Scientist: The target is the flagellar protein FlgN from Gammaproteobacteria.

Target sequence: MNIIELEQHLILQQQQSQQLIALLEQENHALIEREPEKIQALAESKQQLLIAINDCDQKIKLLLAPDLTLPAELLELKTSIDNNIKLSQQKNEINGRAIDLSISSIERLQSSLIKKRAGNSMTYNQKGKTQGSSARGGYISA

Starting minibinder: MSIEEEIEELEKIKERLKEKMKEYKEIIEEVGEELKEDDDERIRTRLLLYMNNYITTKILLLMAIVAIMMLEIELEKENQ

Predicted complex (target, then binder):
């Protein structure tokens, strides 16, 4: 059992999960301030960090036996990481709602511009009702 | 490429992003059900990755919508 290597990966993942929270907070700020270049750069940084978190998770899995009992210090690290992941999920939801509001606002403005130009006929073609049933396959991937 | 052609290309990208968001949302729901049955840290980490992919795709959708609106405004100016 390589407890020292396991501890090193847990410390790294705690740092990574703290960095993720910081990126999500910066993303929220960039959304509020409407800084599109910063939003795009932050999205790229978040993706790379999450890939690193996942890679670290795989290494931790290899060092953990299914019936291994961890020392209290390592259990505290795992608890801290879990809490950071849960907080990250909550912050993602907040940022998602902020993005939804921005999309709705812009689409209403866009619809108003089209309506002004074309009269009232365009407003009868409102789309956006209902998410259809999910269909797997057939989607184009980049 | 004309402004109108640029708008058409962005509309296609917008529709692809909507389909991708739908795909990620379905995966998130399925993985979320797995997590309820087995509170496994690996499932939670995977869920967070898909949740981020969903948010990132939504950001791209917002950017496409803004770009389309900006081009529509520019097109109106040219027609005046």
């Amino acid at each position: 059992m390589n407890i020292i290597e396991l501890e090193q990966h847990l410390i790294l993942q705690q740092q990574q999960s703290q960095q993720l929270i910081a990126l999500l907070e910066q993303e929220n700020h960039a959304l509020i301030e409407r800084e599109p270049e910063k939003i795009q750069a932050l999205a790229e940084s978040k993706q790379q960090l999450l890939i690193a978190i996942n890679d670290c998770d795989q290494k931790i899995k290899l060092l953990l036996a299914p019936d291994l009992t961890l020392p209290a210090e390592l259990l505290e690290l795992k608890t801290s990481i879990d809490n950071n992941i849960k907080l990250s999920q909550q912050k993602n939801e907040i940022n998602g709602r902020a993005i939804d509001l921005s999309i709705s606002s812009i689409e209403r403005l866009q619809s108003s511009l089209i309506k002004k130009r074309a009269g009232n006929s365009m407003t009868y073609n409102q789309k956006g009702k209902t998410q259809g049933s999910s269909a797997r396959g057939g989607y184009i991937s980049a | 490429m004309s402004i109108e052609e640029e708008i058409e290309e962005l509309e296609k990208i917008k529709e692809r992003l909507k389909e991708k968001m739908k795909e990620y949302k379905e995966i998130i729901e399925e993985v979320g059900e797995e997590l309820k049955e087995d509170d496994d840290e690996r499932i939670r980490t995977r869920l967070l990755l898909y949740m981020n992919n969903y948010i990132t795709t939504k950001i791209l959708l917002l950017m496409a919508i803004v770009a389309i609106m900006m081009l529509e405004i520019e097109l109106e100016k040219e027609n005046q």

Colleague: All structures and binding outcomes here are computed, and none has been measured.

Scientist: The binder's Met51 rests on target Gln89, and its Glu72 hydrogen-bonds to target Gln110. Does Met51Lys + Glu72Lys improve binding?

Colleague: No, predicted binding falls sharply, so the starting design remains the running best. No reliable pose emerges. The added positive charge may be unwelcome, but neither mutation can be blamed individually.

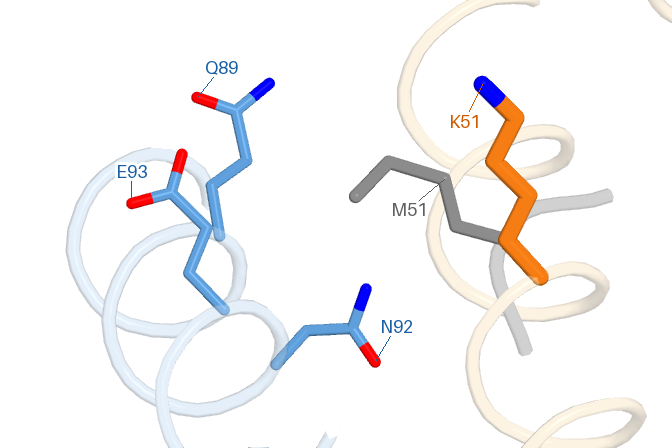
Met51Lys near target Gln89, Asn92 and Glu93, with the old side chain gray, the new one orange and target residues blue. Dashes in these pictures mark polar contacts in a single prediction; the description keeps to bonds found in a majority of the models.

Scientist: Binder Arg42 lies against the target's similarly charged Lys61, and Ile59 against target Ile39 and Ile99. How would Arg42Glu + Ile59Val change engagement?

Colleague: Predicted engagement is about the same, so neither is kept. Glu42 forms a salt bridge with target Lys61, while the shorter Val59 loses target Ile99. Gain and loss may cancel.

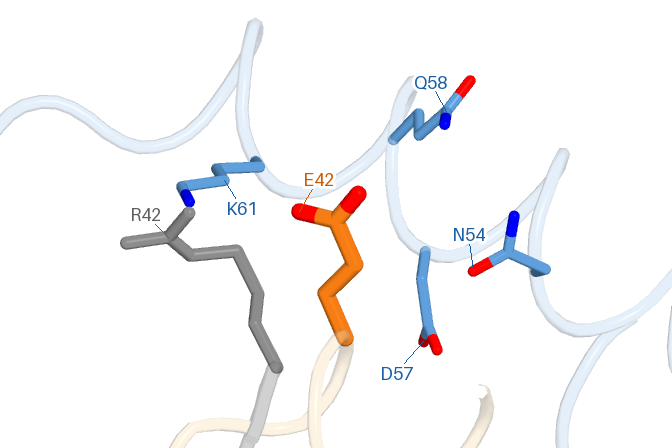
Arg42Glu beside target Asp57 and Lys61.

Scientist: Binder Lys58 lies along target Ile99 and forms a salt bridge with target Asp100. After Lys58Gln, how well does it bind?

Colleague: Far less well, by prediction, and we discard it. The binder has no dependable placement. Neutral glutamine cannot replace the charge pairing, which probably anchors the helix.

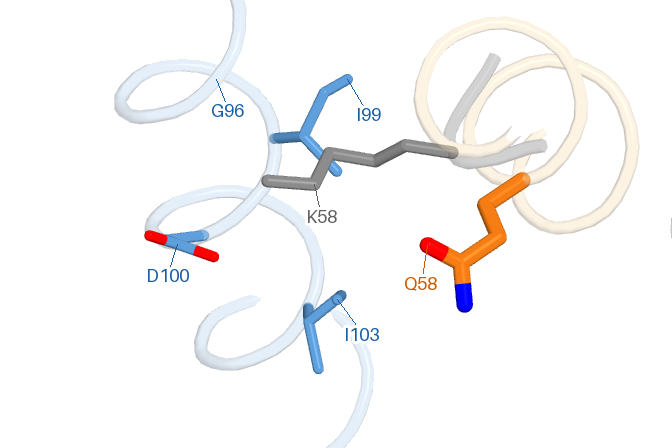
Lys58Gln beside target Ile99 and Asp100.

Scientist: Binder Leu49 grazes target Gln47 and Leu50, while Glu76 pairs with target Arg117. What would you expect from Leu49Ile + Glu76Asn?

Colleague: Expect stronger binding, and this becomes the running best. Ile49 settles against target Asn54, while Asn76 only brushes target Leu113 and Arg117. The new packing may outweigh the lost salt bridge and several lost hydrogen bonds, though the mutations' effects can't be separated.

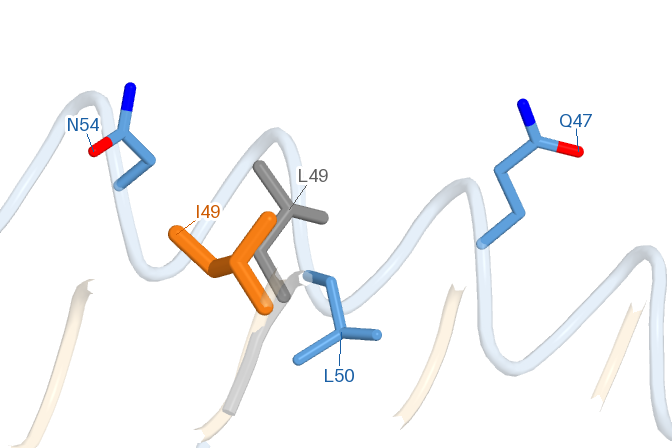
Leu49Ile among target Gln47, Leu50 and Asn54.

Scientist: Binder Leu62 nestles against target Ile99, Ser102 and Ile103, and Ile73 just reaches target Leu113. Would Leu62Val + Ile73Met be worse or better?

Colleague: Much worse in the prediction, with no trustworthy pose, so both are dropped. Valine may be too short to fill leucine's largely hydrophobic site, but Met73 could also contribute.

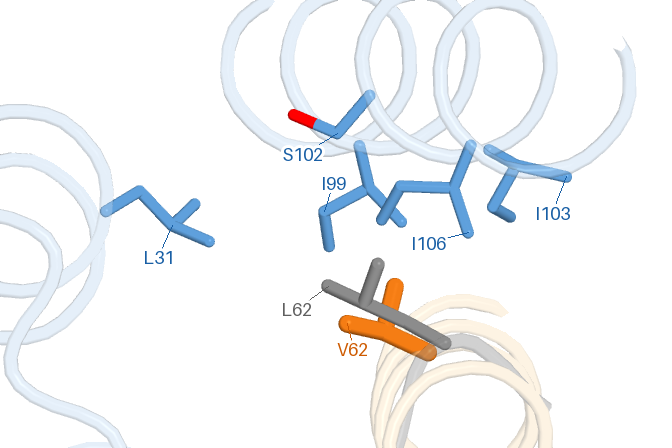
Leu62Val facing target Ile99, Ser102 and Ile103.

Scientist: Binder Leu47 skims target Gln89, and Thr56 skims target Ala43 and Lys46. Does Leu47Asn + Thr56Ile help?

Colleague: No, predicted binding stays about level, and the running best stands. Asn47 makes no lasting contact, while Ile56 meets target Ile39 and Ile99. That hydrophobic pairing looks suitable, but the pose changes too, which clouds the comparison.

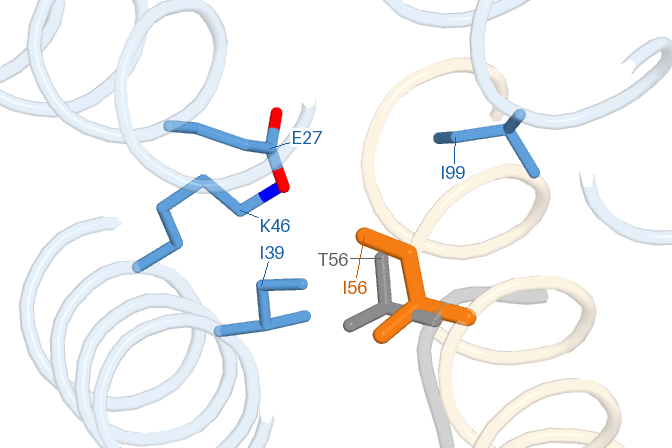
Thr56Ile near target Ile39 and Ile99, with the old binder overlaid on the new pose.

Scientist: Binder Ile55 sits against target Asn92. How would Ile55Val affect engagement?

Colleague: It strengthens predicted engagement and joins the running best. Val55 keeps that contact, the backbone of binder Met51 gains a hydrogen bond to target Asn92, and binder Glu72 regains its bond to target Gln110. The smaller side chain perhaps lets the helix seat more comfortably.

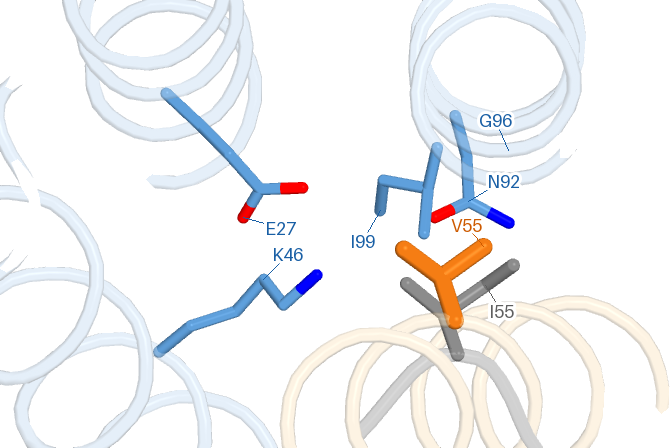
Ile55Val beside target Asn92 and Gly96.

Scientist: Binder Arg42 now forms a salt bridge with target Asp57 and touches target Lys61, while Glu72 bonds to target Gln110. How does binding look after Arg42Met + Glu72Ala?

Colleague: Probably much as before, so we keep neither. Met42 leans on target Gln58 and Lys61, and Ala72 loses touch. Both polar links seem dispensable, perhaps helped by a new hydrogen bond from binder Thr45 to target Asp57.

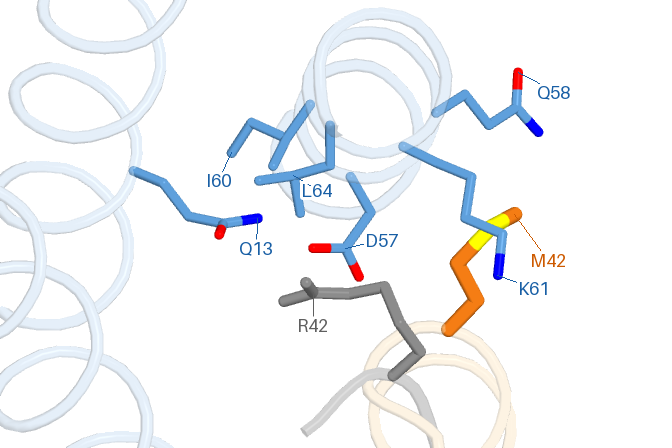
Arg42Met near target Asp57, Gln58 and Lys61.

Scientist: Binder Leu47 still only grazes target Gln89. What do you expect from Leu47Val?

Colleague: Expect far weaker binding, so leucine stays. Val47 grazes the same residue, and little shifts elsewhere. The contacts don't explain so large a drop.

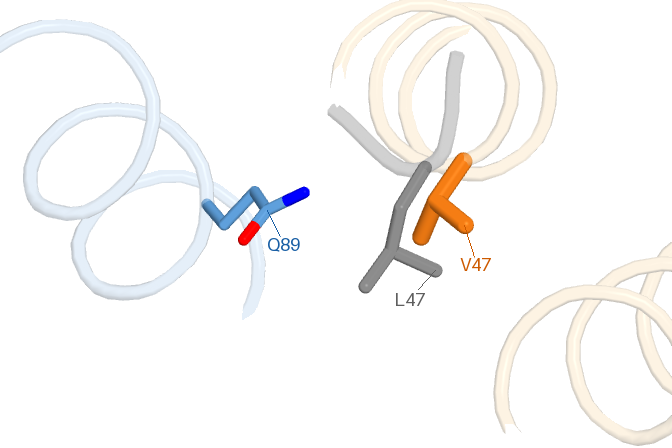
Leu47Val near target Gln89.

Scientist: Binder Met69 rests on target Ile106, and Leu75 brushes target Arg117. Would Met69Ala + Leu75Asn make things worse or better?

Colleague: Neither, according to the prediction, and they aren't kept. Ala69 touches target Gln110 instead, and Asn75 has no consistent partner. Position 69 apparently doesn't need a long side chain.

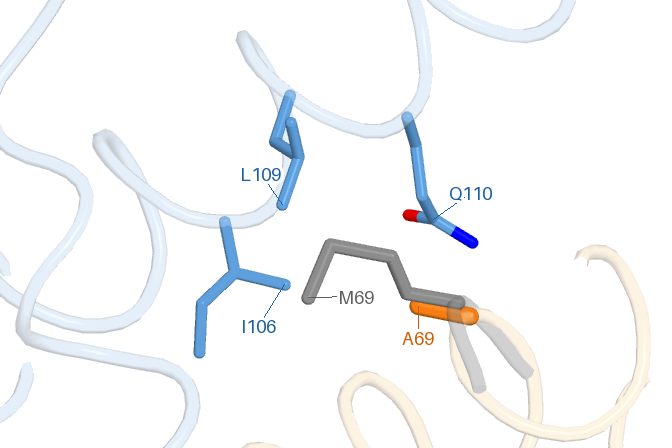
Met69Ala facing target Ile106, Leu109 and Gln110.

Scientist: Binder Glu11, on the first helix, just reaches target Gln110, and Lys58 still pairs with target Asp100. Does Glu11Asp + Lys58Leu improve binding?

Colleague: No, predicted binding is much worse, and we drop both. Asp11 loses contact. Leu58 fits against target Gly96, Ile99 and Asp100 but offers no charge. Given the glutamine result, the missing salt bridge is the likelier cause.

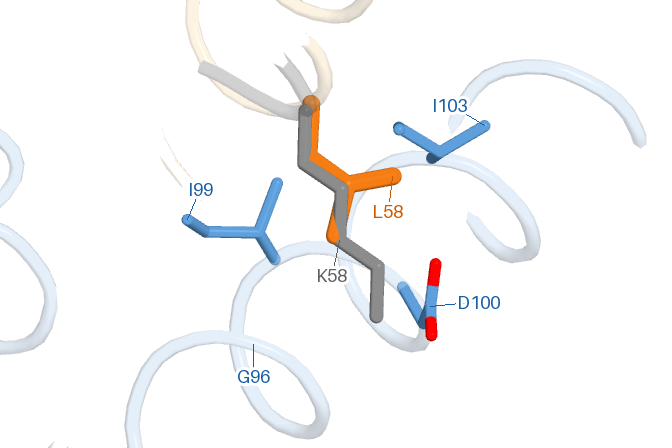
Lys58Leu among target Gly96, Ile99 and Asp100.

Scientist: With binder Arg42 on target Asp57 and Lys61, and Met69 on target Ile106, how would Arg42His + Met69Val change engagement?

Colleague: Predicted engagement strengthens, giving a new running best. His42 hydrogen-bonds to target Asp57 and still touches Lys61, probably with less repulsion, being mostly neutral. Val69 contacts target Ile106, Leu109 and Gln110. Either could drive the gain, although removing arginine's charge earlier brought no net benefit.

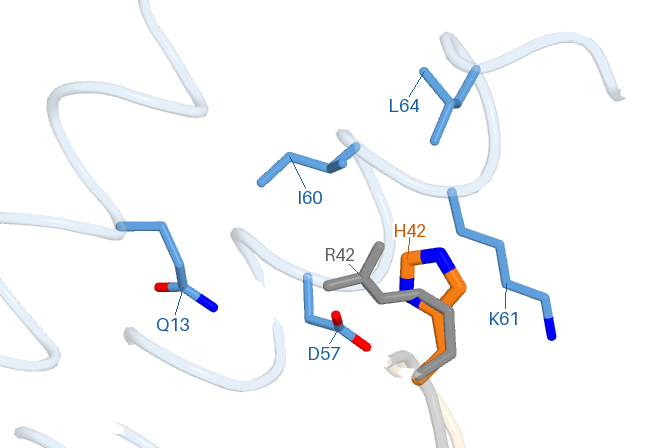
Arg42His beside target Asp57 and Lys61.

Scientist: Binder Thr45 touches target Asp57. Met51 lies on target Gln89 and Glu93, its backbone bonded to target Asn92. How does Thr45Ile + Met51Glu fare?

Colleague: Binding is probably about as good as before, so the running best is unchanged. Ile45 adds contact with target Ile85. Glu51 hydrogen-bonds to target Gln89 and keeps the backbone bond, but leaves Glu93. These look like even trades.

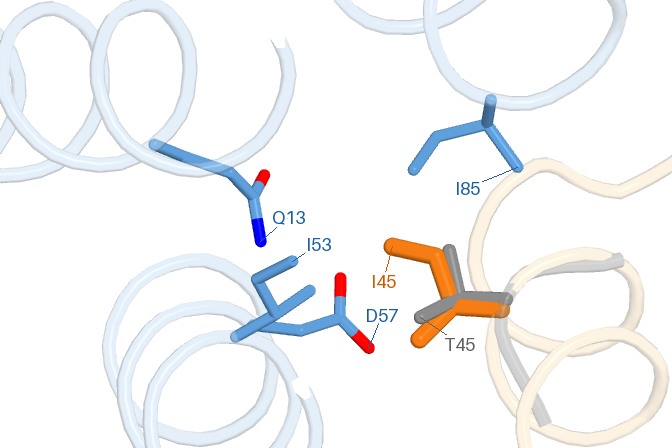
Thr45Ile between target Asp57 and Ile85.

Scientist: Binder Lys18 skims target Glu107. Arg44 pairs with target Asp82 and lies against target Ile85 and the positive Lys86. What would you expect from Lys18Arg + Arg44Met?

Colleague: Expect roughly unchanged binding, and neither carries forward. Arg18 gains a salt bridge to target Glu107, while Met44 retains only target Ile85. Losing both an attraction and a repulsion there may cost little overall.

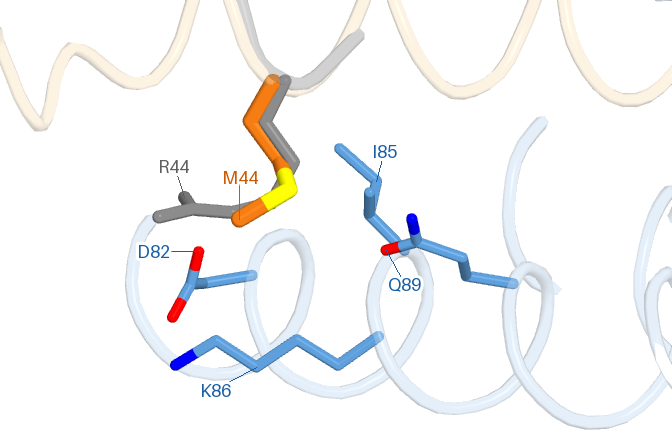
Arg44Met near target Asp82, Ile85 and Lys86.

Scientist: Binder Asn79 has no regular partner on the target. Would Asn79Tyr be worse or better?

Colleague: Neither, as modelled, so asparagine stays. Tyr79 lies against target Arg117, and binder Asn76 bonds to the backbone of target Leu113. Aromatic rings suit arginine, but contacts this near the helix end may add little.

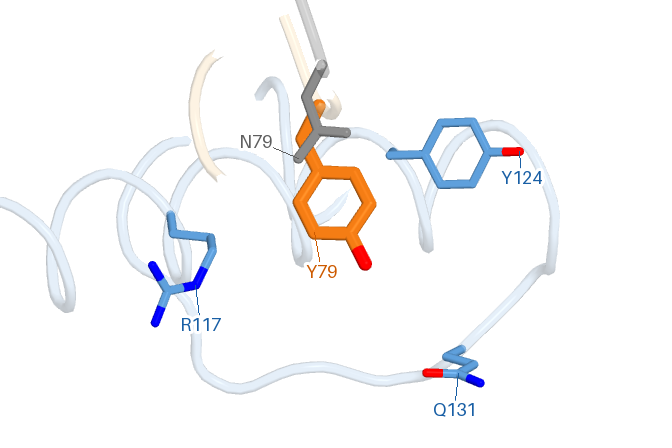
Asn79Tyr beside target Arg117.

Scientist: Binder Glu4 makes no lasting contact, and Met51 still spans target Gln89, Asn92 and Glu93. Does Glu4Ser + Met51Ile help?

Colleague: No, predicted binding is about the same, and both are set aside. Ser4 stays clear of the target. Ile51 touches target Gln89 and Asn92 without the backbone bond, suggesting this position accepts several chemistries.

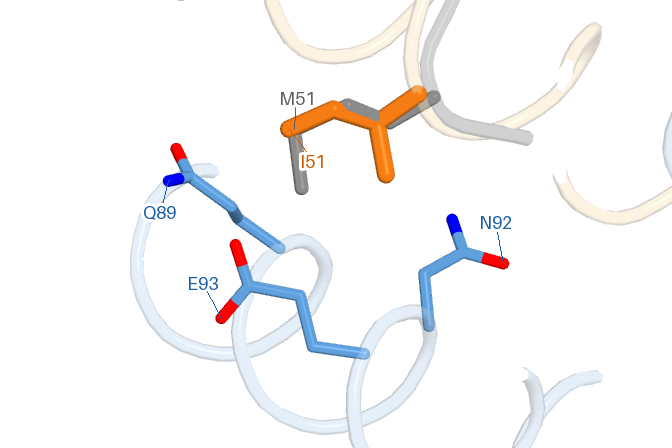
Met51Ile near target Gln89, Asn92 and Glu93.

Scientist: Binder Thr45 rests on target Asp57, and Ile49 on target Asn54. How would Thr45Asn + Ile49Leu change engagement?

Colleague: Predicted engagement hardly moves, so the running best holds. Asn45 hydrogen-bonds to target Asp57 and, through backbone, to target Asn54. Leu49 shifts to target Leu50. The new bonds may offset undoing Leu49Ile, or that mutation may have mattered little.

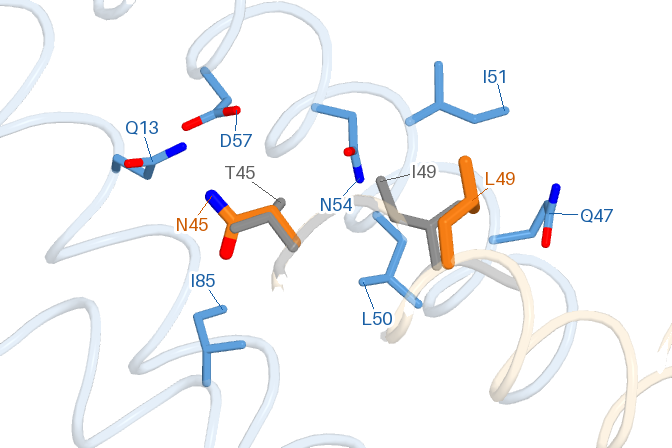
Thr45Asn + Ile49Leu near target Leu50, Asn54 and Asp57.

Scientist: Which design is best overall?

Colleague: The one carrying Arg42His + Leu49Ile + Ile55Val + Met69Val + Glu76Asn. It is predicted to bind far better than the start, with a confidently modelled interface.

Final sequence: MSIEEEIEELEKIKERLKEKMKEYKEIIEEVGEELKEDDDEHIRTRLLIYMNNYVTTKILLLMAIVAIVMLEIELNKENQ

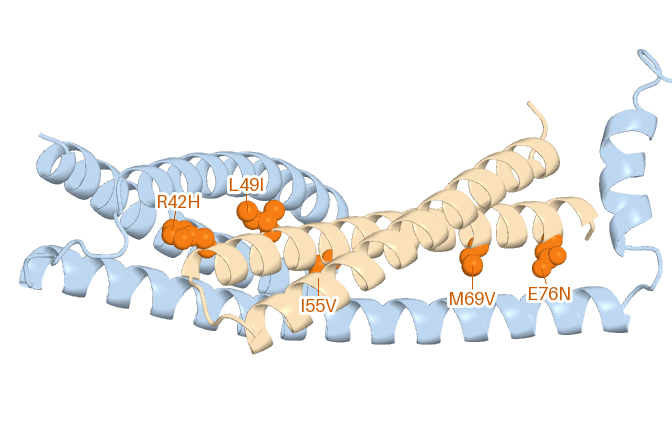
The final complex, with the target pale blue, the binder pale orange and side chains that differ from the start as orange spheres.

Scientist: So what does this target want from a binder?

Colleague: The predictions favor one long helix, the binder's second, with hydrophobic packing supported by charge pairs. Binder Leu48 sits among target Leu20, Ile85, Ser88 and Gln89. Binder Ile59, Leu61, Leu62, Met63, Ile65, Val69 and Ile73 cover a stripe including target Ile39, Ile99, Ile103, Ile106, Leu109 and Leu113.

The clearest preferences are a positive lysine at binder position 58, opposite target Asp100, and a compact valine at 55, against target Asn92. Binder His42, Ile49, Val69 and Asn76 belong to favored pairs, so their individual worth is uncertain. Binder Glu41 and Arg44 pair with target Lys78 and Asp82, though position 44 appears flexible, as does 45.

The predictions argue against neutralizing binder Lys58, putting valine at 47, placing lysines at both 51 and 72, or combining Leu62Val with Ile73Met. Extra contacts at the edge of the interface bring little predicted benefit.